Side-chain changes in a minibinder designed against an arginine repressor

The starting design was a 66-residue minibinder that laid two helices across the arginine repressor of a Bacteroidaceae bacterium, covering part of the target's N-terminal helical region and reaching a neighbouring set of strands. All structures here, and all verdicts on whether binding rose, fell or held steady, were computed rather than measured.

Target sequence: MQKRQDKKTRLQAIRLIVSSQALESQEDLQIELDKAGFPCTQTTLSRDLKQLRISKVRGRNGHSVYALPREGMFSPVLTREEKDKRCWRVVFSGNLMVVHTPPGHASMVAYDIDNADSPYFLGTVAGDDTVLVVLQEDVEREVAREAIGEIVSQLA

Starting binder sequence: SHEESFFKMSRLLATLILRAANEPGISPREFRRRMRDRRIIFADFLRELAEDMREEAEEEEEEEGN

Computed backbone of the complex, before any changes:
């Protein structure tokens, strides 16, 4: 029952699709969302586009296409207090493990995890302060937590 | 689920990267611009996913302590 998460993820999928493809109609966008696993009604999509401030702009071929506002291309900046609360933490959900890092550290942490050649970690995706780690199937969380502490000393 | 959300978005990202790489006449400069934009958006998605995971963990602790 995480409809809040489903909406958030759909909104990010819309941003990714619109920034990557020249789409001229809401129907075309709905089709792409459905193919990506985010089916929604035209009414829902219309509200999402308004929330994201996505509008049509005239493209080079004379056709209007959906475009993101340029201001929406920047990630939010956390306050110092929020950064301190989030630093060097590990959270689990299913086969995912999240490592929270200081800003700018995520890529180095991900590199270290990938280079460890651990049998417990299949791979990583890094943002700026967040690393998502994909766990091997059937790895217990206690084992993963100990293994990550061996790789990332700040988590030990 | 958070895992399902991650895999859906990762698959979508891979699909869009491949489409751009196979686009006829795309310049290396334009390809790099699209890669930068996609990286920014995906990083924002990862941050939101991690926050949701943290909030869910805190809610589970509150419910068990109830």

On the binder's first helix, Met9 and Leu12 sat on a largely hydrophobic patch that included target Ala13, Leu16, Ile17 and Phe38, while binder Phe6 reached target Leu96 and Leu132 on the strands. On the second helix, Ile40 and Ile41 met target Met73, and binder Asp44 and Asp52 formed salt bridges with target Arg15 and Lys8, respectively. Each mutant of the binder was compared with the working design, meaning the best one found up to that point.

The binder bearing Ile40Arg was predicted to engage the target less tightly than the starting design. Isoleucine had rested against target Met73, whereas arginine found no stable partner, and binder Asp37 and Ile41 lost touch with that methionine too. A long, charged side chain was probably a poor replacement for compact hydrophobic packing.

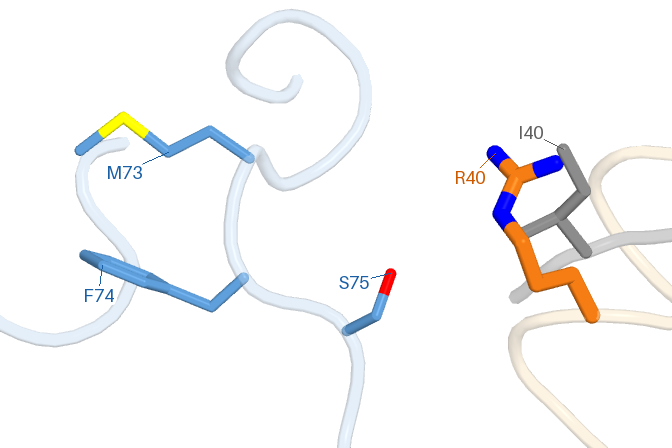
Ile40Arg, with the old side chain in gray, the new one in orange, and target Met73, Phe74 and Ser75 in blue. These views use one predicted model apiece and draw its polar contacts as dashes; the discussion ignores those that don't recur across predictions.

The Glu3Asp mutant looked like neither a better nor a worse binder in the predictions, and was not kept. Near the start of the first helix, glutamate had touched target Asn95 and Leu96 and hydrogen-bonded to the Asn95 backbone. The shorter aspartate held none of these contacts, which suggested that they contributed little.

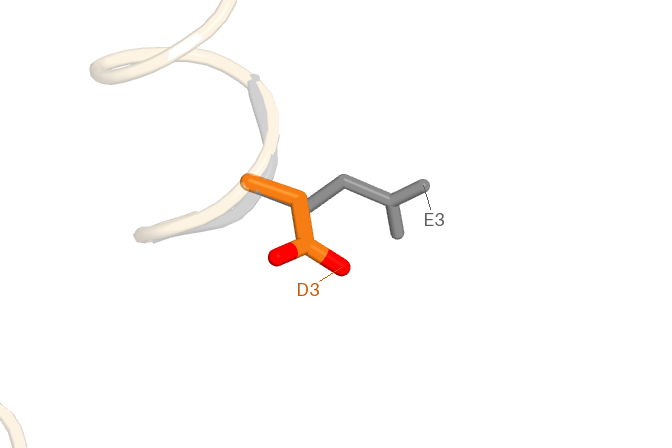
Glu3Asp, with the old binder laid onto the new pose and no target residue close enough to draw.

Ser5Asn was compared with the starting design, and its predicted binding was judged better. Serine had hydrogen-bonded to target Gln5 and leaned on Thr9. Asparagine kept the Thr9 packing and instead hydrogen-bonded to target Asp6 and Thr9, while binder Phe45 also gained contact with Thr9. The larger side chain may have fitted this stretch of target helix more closely. This mutant became the working design.

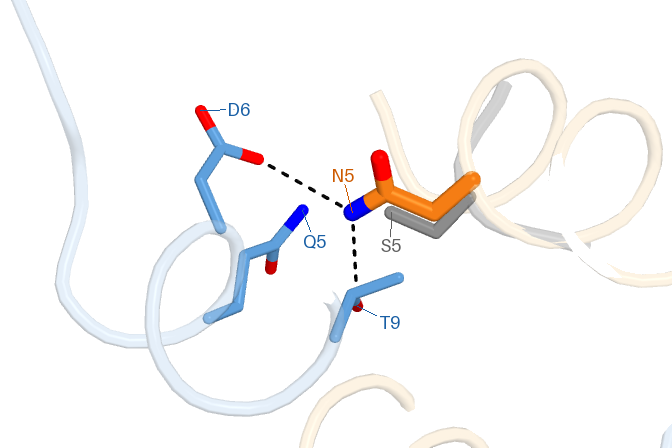
Ser5Asn beside target Gln5, Asp6 and Thr9.

With Asn5 in place, a binder bearing Ile40Arg was again predicted to hold the target less tightly than the working design. This time arginine formed a salt bridge with target Glu71, but it also lay near the like charge of target Arg15 and no longer packed against Met73. The new ion pair apparently did not cover those costs.

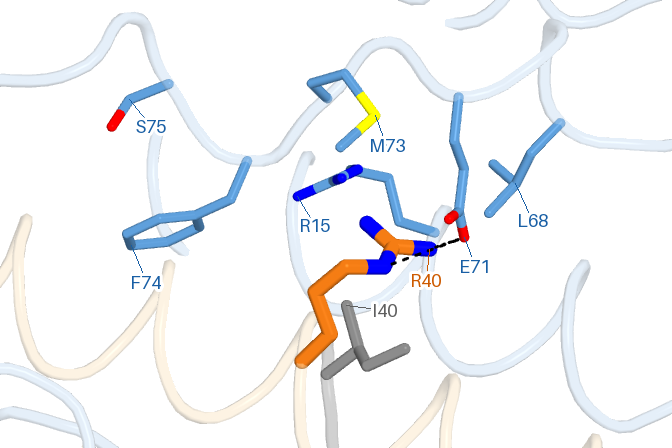
Ile40Arg among target Arg15, Leu68, Glu71, Met73, Phe74 and Ser75.

The Ile40Phe mutant was modelled as a worse binder than the working design. The ring only grazed target Met73, where isoleucine had packed against it. Hydrophobicity alone therefore seemed insufficient: aromatic and charged replacements both gave up that fit, and Ile40 stayed.

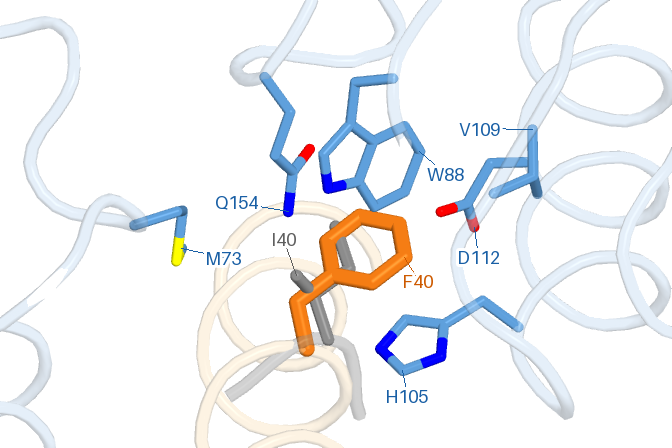
Ile40Phe, with the old binder laid onto the new pose, near target residues including Met73, Trp88 and His105.

Met9Ile was assessed next, and its computed binding was worse. In the working design, this first-helix methionine touched target Thr9, Gln12, Ala13, Leu16 and Phe38. Isoleucine reached the same residues, although binder Ile40 lost its contact with target Met73. The local contacts did not explain the result, but a flexible, unbranched chain may have settled into this patch more easily.

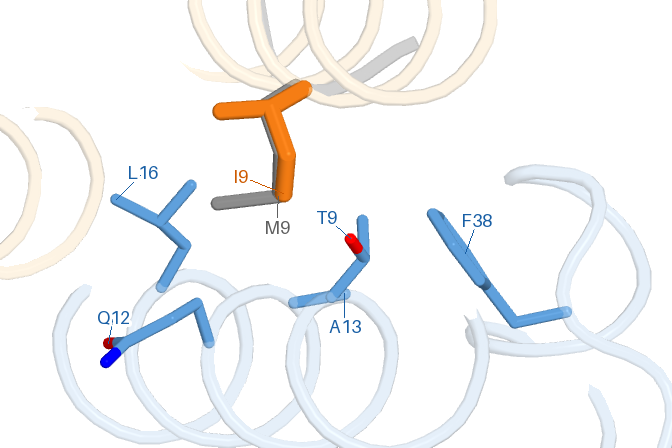
Met9Ile against target Thr9, Gln12, Ala13, Leu16 and Phe38.

The binder carrying Asp44Trp was expected to engage the target less tightly than the working design. Tryptophan exchanged the salt bridge to target Arg15 for packing against target Phe74 and Ser75. The binder shifted, and its Phe6 lost contact with target Leu96 and Val125. The added bulk seemed a poor trade for a well-placed negative charge.

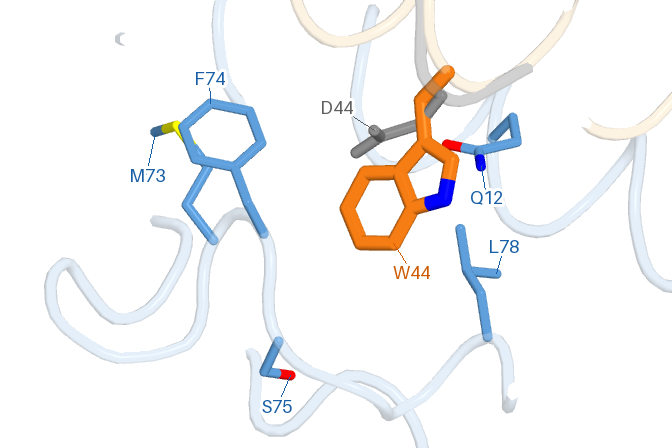
Asp44Trp, with the old binder laid onto the new pose, near target Gln12, Met73, Phe74, Ser75 and Leu78.

The Leu13Phe mutant looked like a weaker binder in the modelling. At this first-helix position, both leucine and phenylalanine only brushed target Leu16. The larger ring gained no real packing of its own, and the contacts offered no clear reason for the decline.

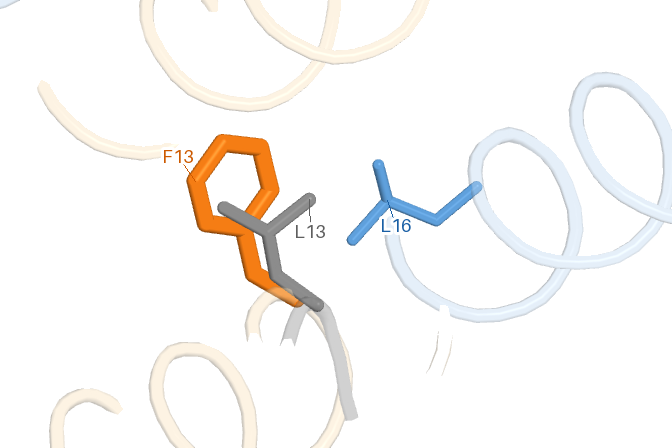
Leu13Phe next to target Leu16.

Set against the working design, Leu12Ile had far worse predicted binding. Leucine had nestled among target Ala13, Leu16, Ile17 and Ala36. The mutant could not be placed on the target with confidence, so its contacts were unknown. Isoleucine has the same atoms as leucine but branches closer to the backbone, which may have spoiled the fit or strained the binder's first helix.

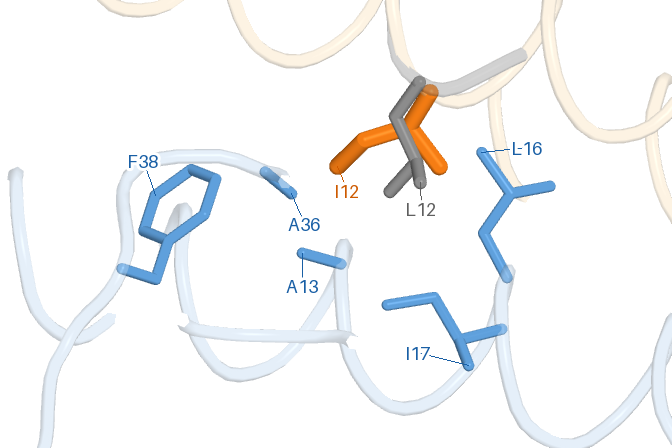
Leu12Ile with target Ala13, Leu16, Ile17, Ala36 and Phe38.

The binder bearing Ala43Arg was predicted to grip the target less tightly than the working design. The small second-helix alanine had sat against target Gly127. Arginine merely skimmed target Ser75, Gly127 and Asp128, forming no salt bridge, and binder Met53 lost contact with target Val91 and Phe92. This spot may have suited a short side chain that let the helix lie close.

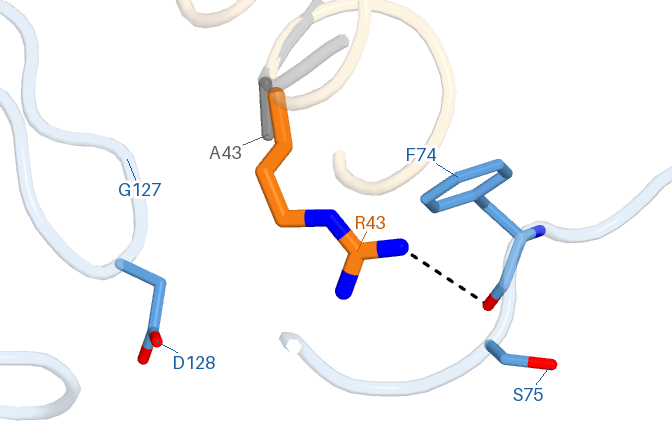
Ala43Arg near target Phe74, Ser75, Gly127 and Asp128.

The Asp44Ser mutant came out of the calculations as a worse binder. Serine made a hydrogen bond to target Gln12 but gave up the salt bridge to target Arg15. Since a small polar residue and a large aromatic one had both fallen short here, the missing charge pair was the simplest shared explanation.

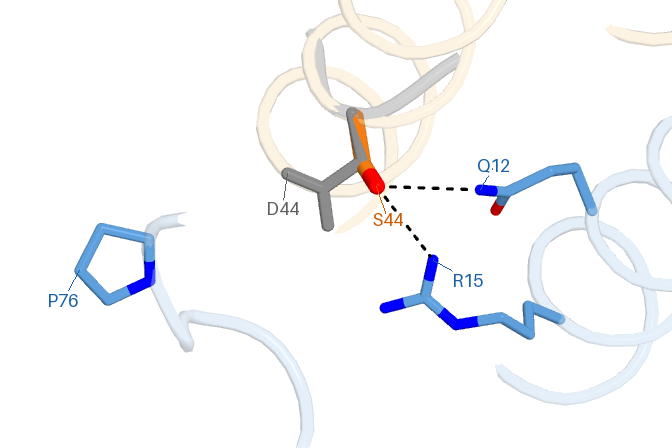
Asp44Ser with target Gln12, Arg15 and Pro76.

Asp52Ser was weighed against the working design, and its modelled binding was judged better. Aspartate, late in the second helix, had touched target Gln5 and paired with target Lys8. Serine lost the salt bridge but kept the Gln5 contact. Binder Leu49 now packed against that glutamine too, while binder His2 lost its hydrogen bond to it. A smaller, neutral residue may have let the helix settle more comfortably there. Ser52 joined Asn5 in the working design.

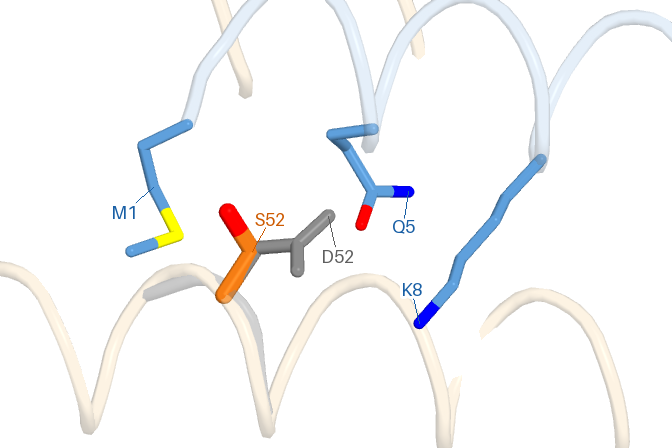
Asp52Ser beside target Met1, Gln5 and Lys8.

The binder bearing Arg38Phe was predicted to engage the target far more tightly than the working design. This second-helix arginine had touched target Leu16 and hydrogen-bonded to target Ser20, and phenylalanine packed against both. Nearby, binder Arg33 gained a hydrogen bond to the backbone of target Ser19, binder Arg34 met target Ser20, and binder Ile41 reached target Gln12. The ring probably covered the hydrophobic patch without the cost of partly burying a charge. Phe38 was carried forward with Asn5 and Ser52.

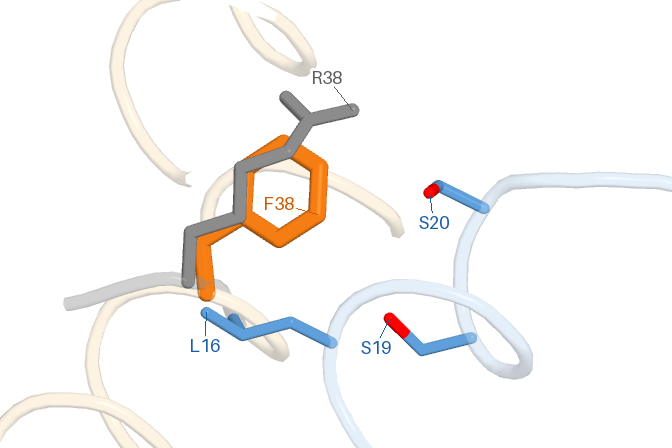
Arg38Phe against target Leu16, Ser19 and Ser20.

The Asn5Leu mutant looked about equal to the working design in predicted binding. Leucine gave up the hydrogen bonds to target Asp6 and Thr9 and lay against target Gln5 and Thr9. Packing could apparently stand in for the polar contacts, so the earlier gain over serine may have owed something to size. Asn5 was retained.

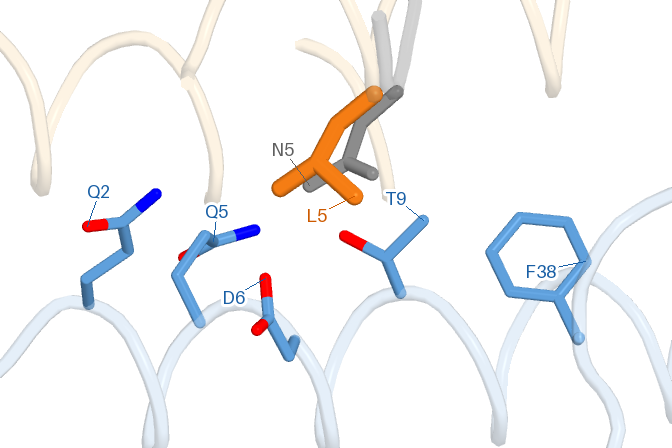
Asn5Leu among target Gln2, Gln5, Asp6, Thr9 and Phe38.

Glu3Lys was compared with the working design, and its computed binding was judged about equivalent. By now glutamate made only glancing contact with target Gly94, Asn95 and Leu96, and lysine had no lasting partner. The pose shifted, but even a charge reversal seemed to matter little at this peripheral position, and Glu3 stayed.

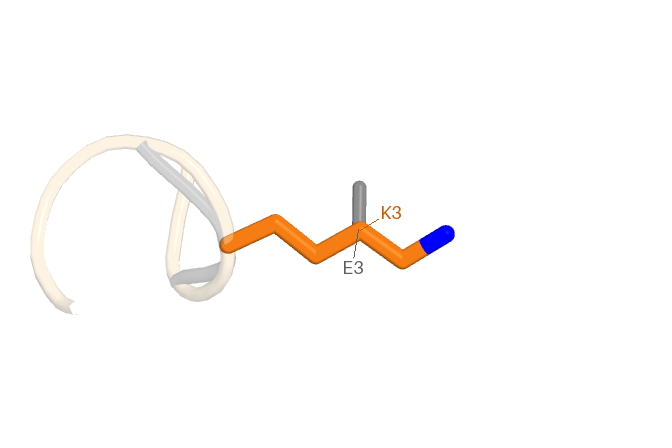
Glu3Lys, with the old binder laid onto the new pose and no target residue near enough to show.

The binder carrying Ile41Asp was predicted to hold the target far less tightly than the working design. Isoleucine had packed among target Gln12, Arg15, Leu16 and Met73. Aspartate still touched Leu16 and formed salt bridges with target Arg15 and Arg86, but the binder moved, its Met9 lost target Leu16, and its Arg33 and Arg34 lost their recently gained contacts. Placing a charge in this packed site probably cost more than the ion pairs returned.

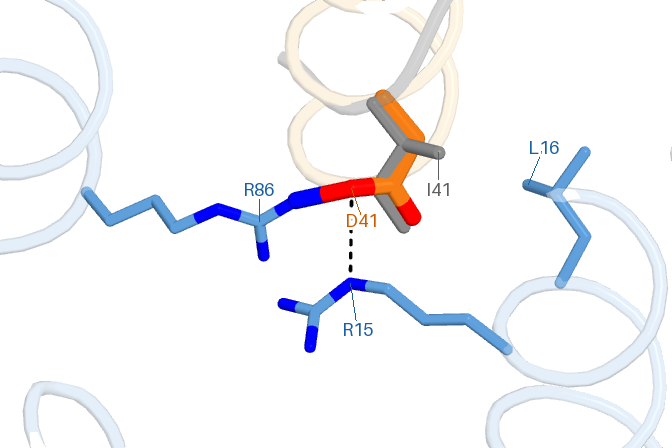
Ile41Asp, with the old binder laid onto the new pose, beside target Arg15, Leu16 and Arg86.

The best design overall was Ser5Asn/Arg38Phe/Asp52Ser, which had a confidently modelled interface and was predicted to bind far better than the starting design.

Final binder sequence: SHEENFFKMSRLLATLILRAANEPGISPREFRRRMRDFRIIFADFLRELAESMREEAEEEEEEEGN

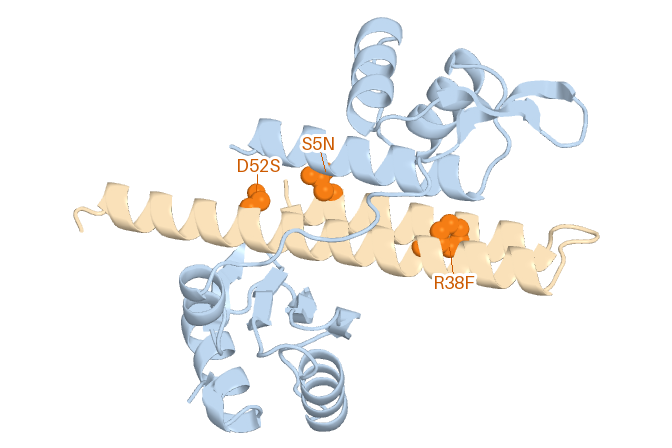
The whole final complex, with the target in pale blue, the binder in pale orange, and the Ser5Asn/Arg38Phe/Asp52Ser side chains as orange spheres.

Above all, the predictions favored closely fitted hydrophobic side chains over the target surface around Ala13, Leu16 and Met73. On the binder, that meant methionine at 9, leucine at 12, phenylalanine at 38 and isoleucine at 40 and 41. Around this core, they preferred aspartate at 44 to pair with target Arg15, a small alanine at 43, serine over aspartate at 52, and leucine over phenylalanine at 13. Binder position 5 did better with asparagine than serine and accepted leucine about equally, while position 3 was indifferent to the substitutions tried.

The predictions argued against putting a charge at binder position 40 or 41, swapping in isoleucine at 9 or 12, and adding bulk at 13, 40, 43 or 44. New salt bridges did not rescue mutants that disturbed the hydrophobic packing, so the modelled target favored a binder that matched its shape first and paired charges where that fit allowed.